Mutations in an antibody Fv against a molybdopterin synthase sulfur carrier subunit

The surface this antibody Fv covers is made of β-strands, their neighbouring loops and a C-terminal tail ending in two glycines. It belongs to the molybdopterin synthase sulfur carrier subunit from Acidobacteriota. All structures and effects on binding here are computed estimates, plausible but not measured.

Target sequence: MTAKILTFSCQGDTTILEYDPATADMDEVNRVVAEYEAKTGAQPFDVATGERIEKITREQNEVLMVHPIAGG

Starting Fv: VH: QVQLVQSGAEVKKPGSSVKVSCKASGYYFVFYMINWVRQAPGQGLEYLGIIDLLQDEINYNEKFKGRVTITADKSTSTAYMELSSLRSEDTAVYYCARINEPYVPRSEYESVWGQGTMVTVSS VL: DVVMTQSPLSLPVTLGQPASISCRSSQSLVDEIFGTLLYWFQQRPGQSPRRLIYQVSNRDSGVPDRFSGSGSGTDFTLKISRVEAEDVGVYYCMQGSDLPITFGQGTKLEIK

The predicted pose of the binder on its target:
Amino acid sequence: MTAKILTFSCQGDTTILEYDPATADMDEVNRVVAEYEAKTGAQPFDVATGERIEKITREQNEVLMVHPIAGG
Amino acid sequence: QVQLVQSGAEVKKPGSSVKVSCKASGYYFVFYMINWVRQAPGQGLEYLGIIDLLQDEINYNEKFKGRVTITADKSTSTAYMELSSLRSEDTAVYYCARINEPYVPRSEYESVWGQGTMVTVSS
Amino acid sequence: DVVMTQSPLSLPVTLGQPASISCRSSQSLVDEIFGTLLYWFQQRPGQSPRRLIYQVSNRDSGVPDRFSGSGSGTDFTLKISRVEAEDVGVYYCMQGSDLPITFGQGTKLEIK
């Protein structure tokens, strides 16, 4: 029922966004994610497949924003 | 059970190469980094490099200057480290490990080390 | 490369007494996203290393509460409040802030 955009940090798991994939405005979801990516350099990955994704669709249940490796 | 199982001990001559395998099980391989670390007899720990399987990135310790090659086969959940142009000072136990990851949830991440692979370089 | 300096390198301790190991880095280990990337490992004789402490002060699951980490920036300490026989081994600090990852020289803890 609820999809999540997550990240991992020194605070543990952080939920960036929760939404209902059946009803949510997916253009708005992708805008929020794009802003996060632009601000932090983190990129979205589908948790179920481990694949980098360019656009979040209603098919994803969990998306992980993966930050660049420390020191690099 | 989360495990890293390494290939067996090797005895090598100077100038040759060794390739150590590290088979992962009990977790989704692609979501974690694998570090390679070595320890010469009676000595401390020395970093060789890291492979980030999710982002397809590799970082090497420049001390080894192109002698180390790290690869992985995602279909078999196996990482590899190859050290070329072996010298006697390369005699060490070689470890693969999940030890620190900048991207991990604290509640789910435990460090895991392989059992170690003794590589002996002698003439 | 970030240089990690441990002291002492040899630490004989009486059972039941406290022990303290210092680790100093040549630069700050603070990362904006991931916190302070300083780790402590224990290697018992004949075994692979294991992580005790991550991000300065957080104990890994199954690590006894007699182990504690502290510090900030460039100066860090691992403490054992009451040393037990099973604590014999070599202790390493490690930084994950800057690649390549680097370790301290190790501190050999022994029962005297």

Binder residues carry H: for the heavy chain or L: for the light chain, and target residues have no prefix. Numbering is sequential along each chain and follows no antibody scheme. Each mutant is made from the current lead and compared with it, beginning with the starting Fv, which has no reliable placement on the target.

1. H:Tyr103→Phe, L:Ile33→Tyr and L:Asp98→Tyr alter CDR-H3, CDR-L1 and CDR-L3, where no contacts can be assigned to the old residues. Together they are predicted to be unfavorable for binding. The mutant cannot be placed reliably either, so no structural explanation is available.

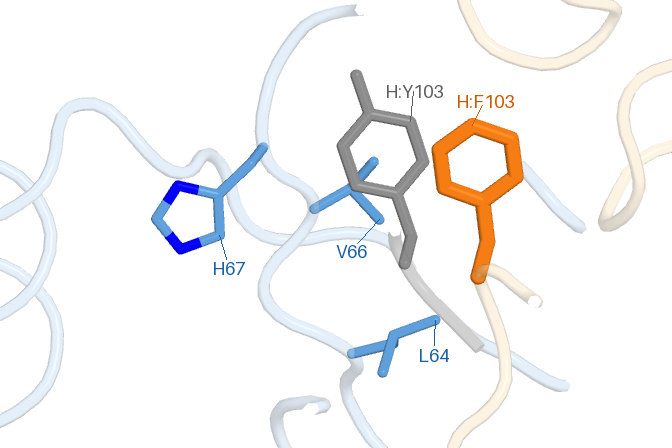
H:Tyr103→Phe near Leu64, Val66 and His67, with the old binder overlaid on the new pose (old side chain gray, new orange, target blue). Throughout, dashed lines are the polar contacts of just the one model drawn; the text counts only contacts that most of the models share.

2. H:Gln55→Leu, H:Tyr103→Ile and L:Phe34→Pro put aliphatic side chains at positions whose partners are likewise undefined. The computed binding outlook is likely negative. The pose remains uncertain, and the starting Fv is kept.

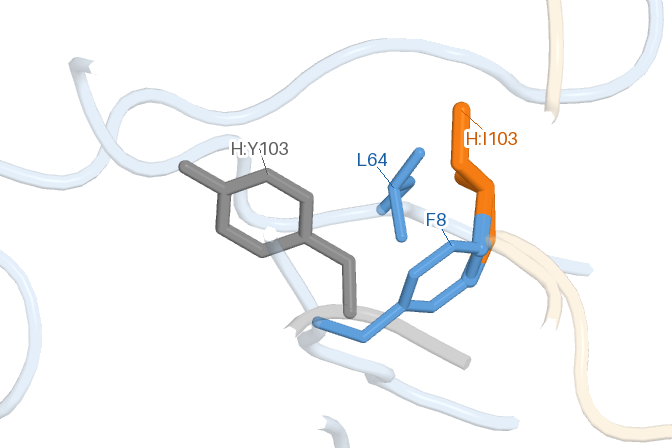
H:Tyr103→Ile near Phe8 and Leu64, with the old binder overlaid on the new pose.

3. H:Met33→Leu, H:Gln55→Arg and L:Phe34→His again replace residues without assignable contacts. This mutant is expected to bind more avidly than the starting Fv and becomes the current lead. A defined complex emerges: H:Leu33 grazes Ile69, H:Arg55 lies against Val66 and Pro68, and L:His34 hydrogen-bonds to the Pro68 backbone while contacting Ile69 and Ala70. Histidine offers a hydrogen bond that phenylalanine cannot, which may help locate the tail, though no mutation is isolated here.

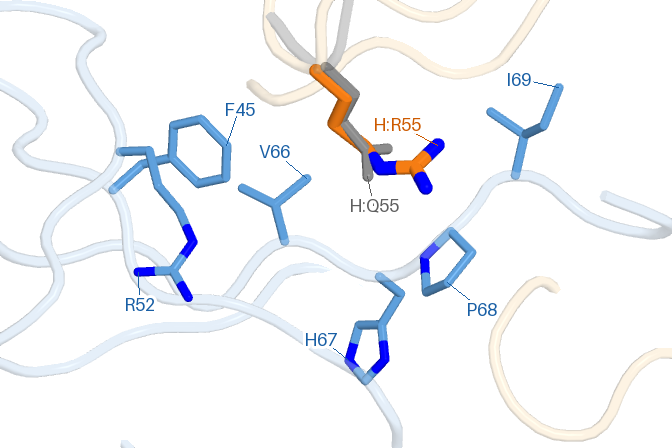
H:Gln55→Arg with Phe45, Arg52 and Val66 through Ile69.

4. H:Arg55→Gln, H:Arg106→Lys and L:Gly96→Ala come together. H:Arg55 rests on Val66 and Pro68, H:Arg106 hydrogen-bonds to the Cys10 backbone and, through its own backbone, to Asp13, and L:Gly96 brushes Ala70. When these mutations are modeled, the complex is stabilized, and all are carried forward. H:Gln55 keeps Val66 and hydrogen-bonds to the His67 backbone, H:Lys106 only skims Asp13, and L:Ala96 still brushes Ala70. H:Ile50 loses its contact with Ile69. The glutamine's bond may outweigh the losses, but the contacts do not clearly explain the gain.

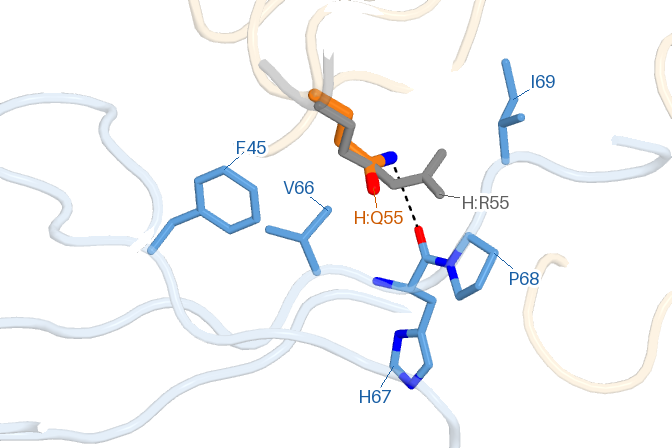
H:Arg55→Gln with Phe45 and Val66 through Ile69.

5. H:Leu54→Val, H:Val104→Asp and L:Leu37→Val affect, respectively, a CDR-H2 leucine seated on Phe45, Gly50 and Val66, a light contact with Phe8 and another with Ala70. The set is predicted to be strongly unfavorable for binding. No dependable pose survives, perhaps because valine falls short of the hydrophobic patch or because aspartate brings a charge beside Phe8.

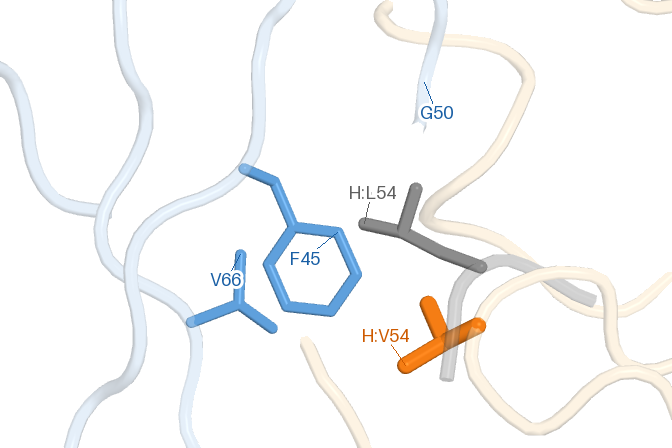
H:Leu54→Val with Phe45, Gly50 and Val66.

6. H:Lys106→Gly and L:Val30→Glu replace a lysine that skims Asp13 and a valine with no lasting target contact. The modeled binding outlook is likely negative. Neither new residue holds the target, although H:Pro105 gains Leu6 and Asp13, and H:Tyr109 gains Phe8. These additions do not explain the decline; glycine may make CDR-H3 too flexible.

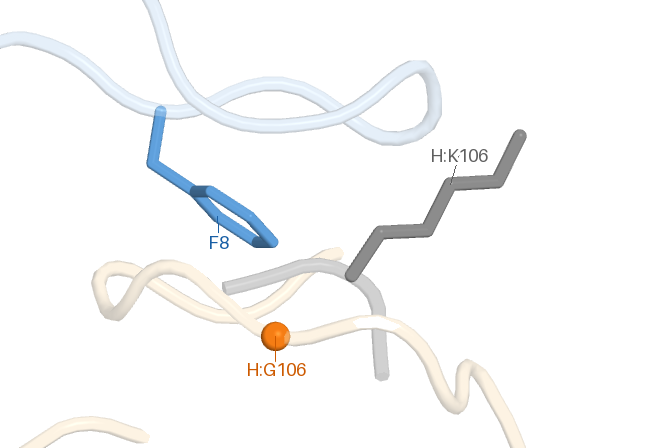
H:Lys106→Gly with Phe8.

7. H:Leu33→Phe and H:Pro105→Ala change the residues lying against Ile69 and Phe8, respectively. This mutant is expected to bind far less avidly than the current lead. Its position on the target becomes uncertain. Phenylalanine may crowd Ile69, while alanine gives up a ring that both stiffens the loop and suits an aromatic partner.

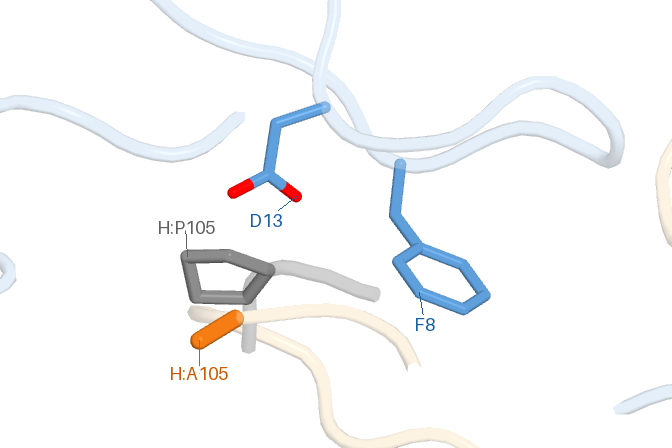
H:Pro105→Ala with Phe8 and Asp13.

8. H:Tyr28→Arg, L:His34→Phe and L:Ser97→Thr replace residues that hydrogen-bond to the backbones of Ala48, Pro68 and Gly71, respectively. When they are modeled, the complex is about as stable as before, and the current lead stays. H:Arg28 bonds to the Val47 backbone as well as that of Ala48. L:Phe34 covers His67, Pro68 and Ala70 without a hydrogen bond, L:Thr97 merely grazes Ala70 and Gly71, and L:Leu99 loses Gly71. A gain at Val47 may be offsetting losses along the tail.

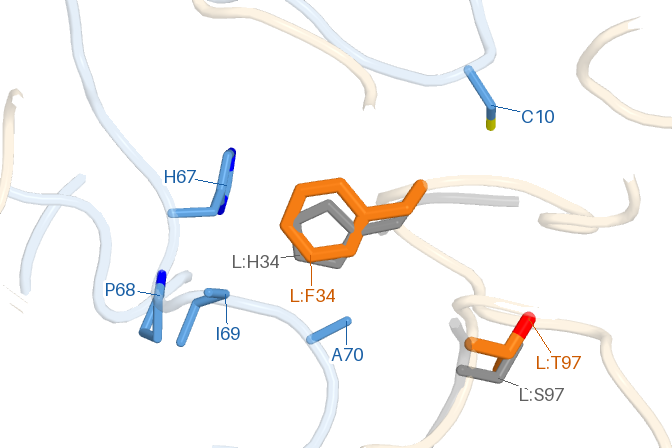
L:His34→Phe and L:Ser97→Thr with Cys10 and His67 through Ala70.

9. H:Phe31→Leu and L:Ser97→Arg alter a CDR-H1 ring resting on Val47, Gly50 and Leu64, and a CDR-L3 serine paired backbone to backbone with Gly71. They are predicted to be very unfavorable for binding. The Fv no longer docks convincingly. Leucine may cover the patch less well than a flat ring, or arginine may be too bulky beside the tail.

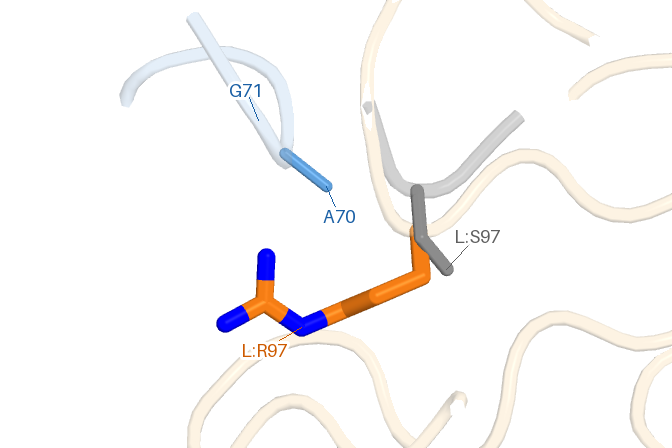
L:Ser97→Arg with Ala70 and Gly71.

10. H:Tyr28→Leu and L:His34→Met replace the side chains bonded to the Ala48 and Pro68 backbones. The computed binding outlook is likely negative, by a wide margin. No trustworthy pose remains. Neither replacement can donate a side-chain hydrogen bond, which plausibly loosens both sites at once.

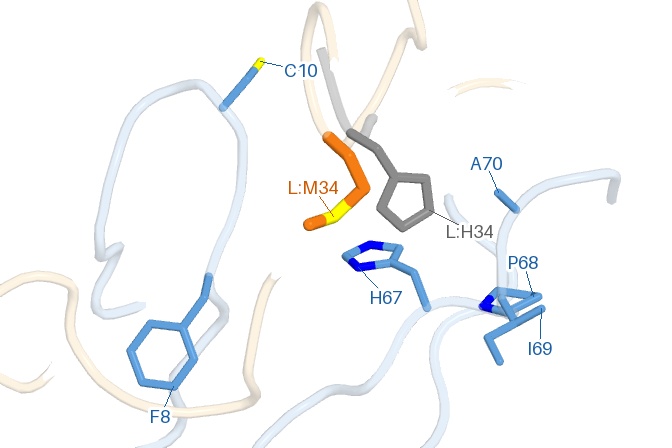
L:His34→Met with Phe8, Cys10 and His67 through Ala70.

11. H:Leu33→Ile, L:Asp31→Asn and L:Gly35→Ala change the leucine against Ile69 and CDR-L1 residues that just reach Ala70 and Cys10. The mutant is expected to bind much less avidly than the current lead. It has no well-defined placement, so contacts cannot explain the drop. β-branching at H:33 or an added methyl at L:35 might distort a loop.

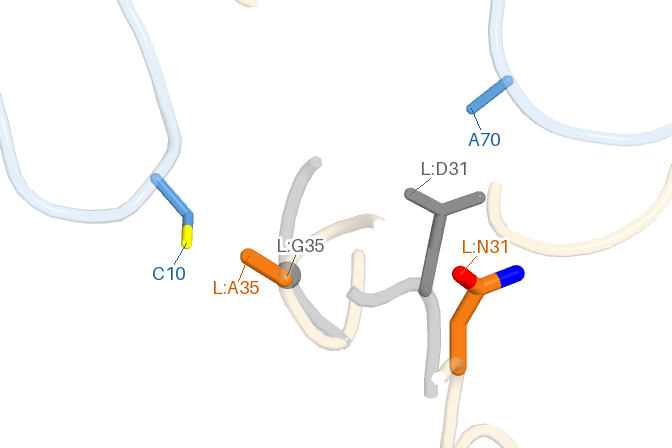
L:Gly35→Ala and L:Asp31→Asn with Cys10 and Ala70.

12. H:Gln55→Arg and L:His34→Phe exchange the side chains bonded to the His67 and Pro68 backbones. When the pair is modeled, the complex is destabilized. Yet H:Arg55 bonds to the Gly41 and Val66 backbones and lies along Gln43, Phe45 and Val66 through Pro68. L:Phe34 meets His67 and Ala70, and H:Asp52 and L:Leu99 pick up Ile69. Broader contact apparently fails to make up for the original hydrogen bonds to the tail.

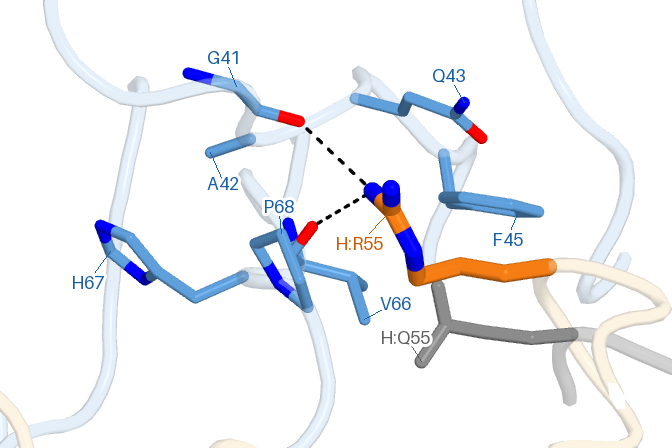
H:Gln55→Arg with Gly41 through Gln43, Phe45 and Val66 through Pro68.

13. H:Pro105→Leu, H:Lys106→Asp and L:Gly35→Met replace the proline on Phe8 and residues in glancing contact with Asp13 and Cys10. The combination is predicted to be highly unfavorable for binding. The pose becomes unreliable. Losing proline and glycine could reshape both loops, and the new aspartate may repel Asp13.

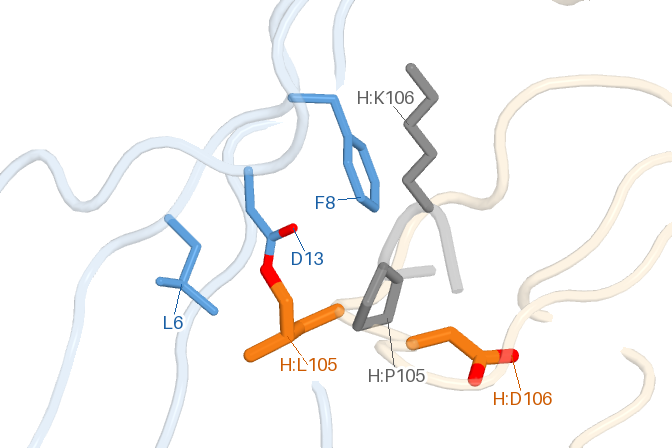
H:Pro105→Leu and H:Lys106→Asp with Leu6, Phe8 and Asp13.

14. H:Gln55→Arg and H:Ile99→Asp change the glutamine at Val66 and His67 and a CDR-H3 isoleucine with no persistent target contact. The modeled binding outlook is sharply negative. The Fv cannot be placed with confidence. Since H:Arg55 allows a defined complex in mutants 3 and 12, a charge at the base of CDR-H3 is a reasonable suspect, though it is not tested alone.

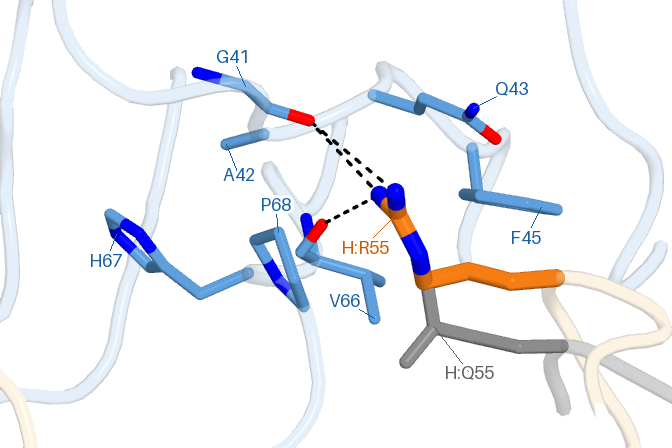
H:Gln55→Arg with Gly41 through Gln43, Phe45 and Val66 through Pro68.

15. L:His34→Phe and L:Asp98→His replace the histidine holding Pro68 and Ala70 and an aspartate at the edge of Gly71. This mutant is expected to bind far less avidly than the current lead. No clear binding mode is left. L:Phe34 retains a pose in mutants 8 and 12, so the CDR-L3 mutation may compound the loss of histidine's hydrogen bond.

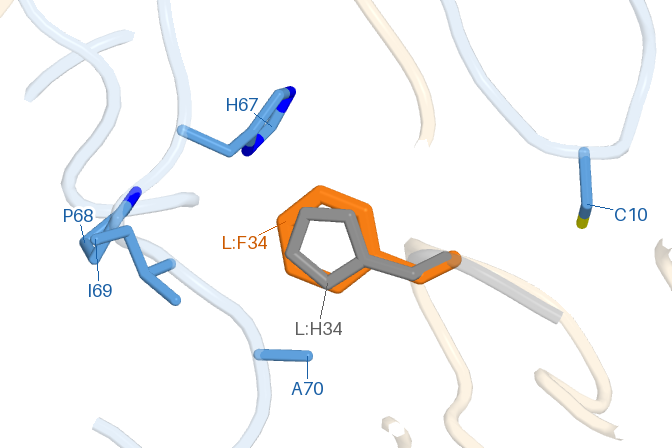
L:His34→Phe with Cys10 and His67 through Ala70.

16. H:Tyr103→Phe, L:Asp31→Ser and L:Ser97→Arg alter the ring against Val66, a faint contact with Ala70 and the backbone partner of Gly71. When they are modeled, the complex is severely destabilized. There is no secure pose to interpret. H:Phe103 and L:Arg97 each appear in an earlier losing mutant, but always with other mutations, so the cause stays open.

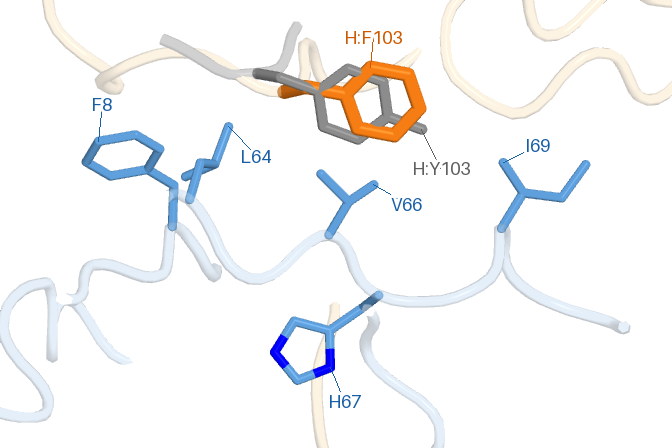
H:Tyr103→Phe with Phe8, Leu64, Val66, His67 and Ile69.

17. H:Tyr28→Arg and L:Ala96→Gly replace the tyrosine bonded to the Ala48 backbone and the alanine brushing Ala70. They are predicted to be strongly favorable for binding, and the mutant becomes the current lead. H:Arg28 bonds to the Val47 and Ala48 backbones, while L:Gly96 still only brushes Ala70. A guanidinium group suits neighbouring carbonyls, and here it comes with L:His34 and L:Ser97 intact, unlike in mutant 8. Glycine may also relax CDR-L3, so the credit belongs to the pair.

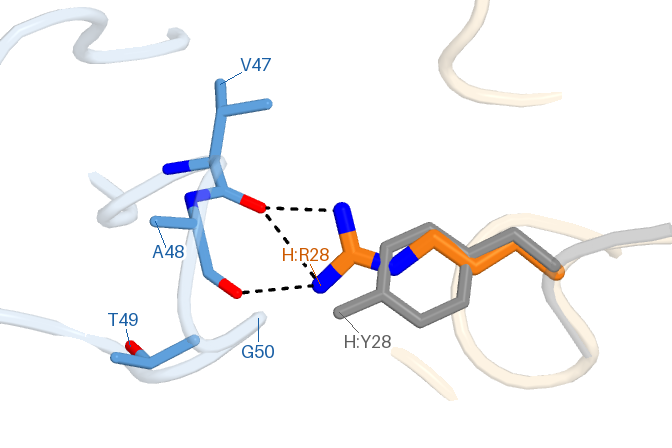
H:Tyr28→Arg with Val47, Ala48, Thr49 and Gly50.

Mutant 17 is the best design overall, with a confidently modeled interface and far better predicted binding than the starting Fv. It carries H:Tyr28→Arg, H:Met33→Leu, H:Arg106→Lys and L:Phe34→His, while H:Gln55 and L:Gly96 have returned to their starting identities.

Final Fv: VH: QVQLVQSGAEVKKPGSSVKVSCKASGYRFVFYLINWVRQAPGQGLEYLGIIDLLQDEINYNEKFKGRVTITADKSTSTAYMELSSLRSEDTAVYYCARINEPYVPKSEYESVWGQGTMVTVSS VL: DVVMTQSPLSLPVTLGQPASISCRSSQSLVDEIHGTLLYWFQQRPGQSPRRLIYQVSNRDSGVPDRFSGSGSGTDFTLKISRVEAEDVGVYYCMQGSDLPITFGQGTKLEIK

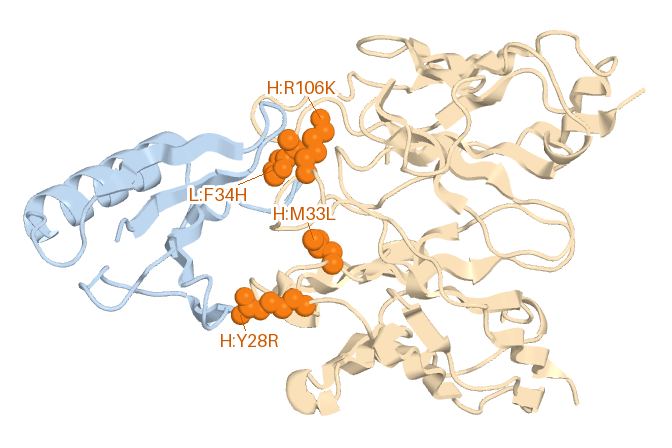
The whole final complex, target pale blue and binder pale orange, with side chains that differ from the start as orange spheres.

The predictions favor a binder that hydrogen-bonds to this target's exposed backbone. That means arginine at H:28 for Val47 and Ala48, glutamine at H:55 for His67, and histidine at L:34 for Pro68. Main-chain bonds from L:Ile33 to Cys10 and from the small L:Ser97 to Gly71 complete the pattern.

They also favor matching the nonpolar surface with aromatic rings at H:31 (Val47, Gly50) and H:103 (Val66), proline at H:105 (Phe8), and leucines at H:54 (Phe45, Gly50, Val66), H:33 (Ile69) and L:99 (Gly71).

Because every mutant combines mutations, each positional preference is an inference. With that caution, the predictions argue against trimming or reshaping the hydrophobic side chains at H:31, H:33, H:54 and H:105, adding aspartates to CDR-H3, enlarging L:Gly35 or L:Ser97, and trading hydrogen bonds to the tail for broader packing.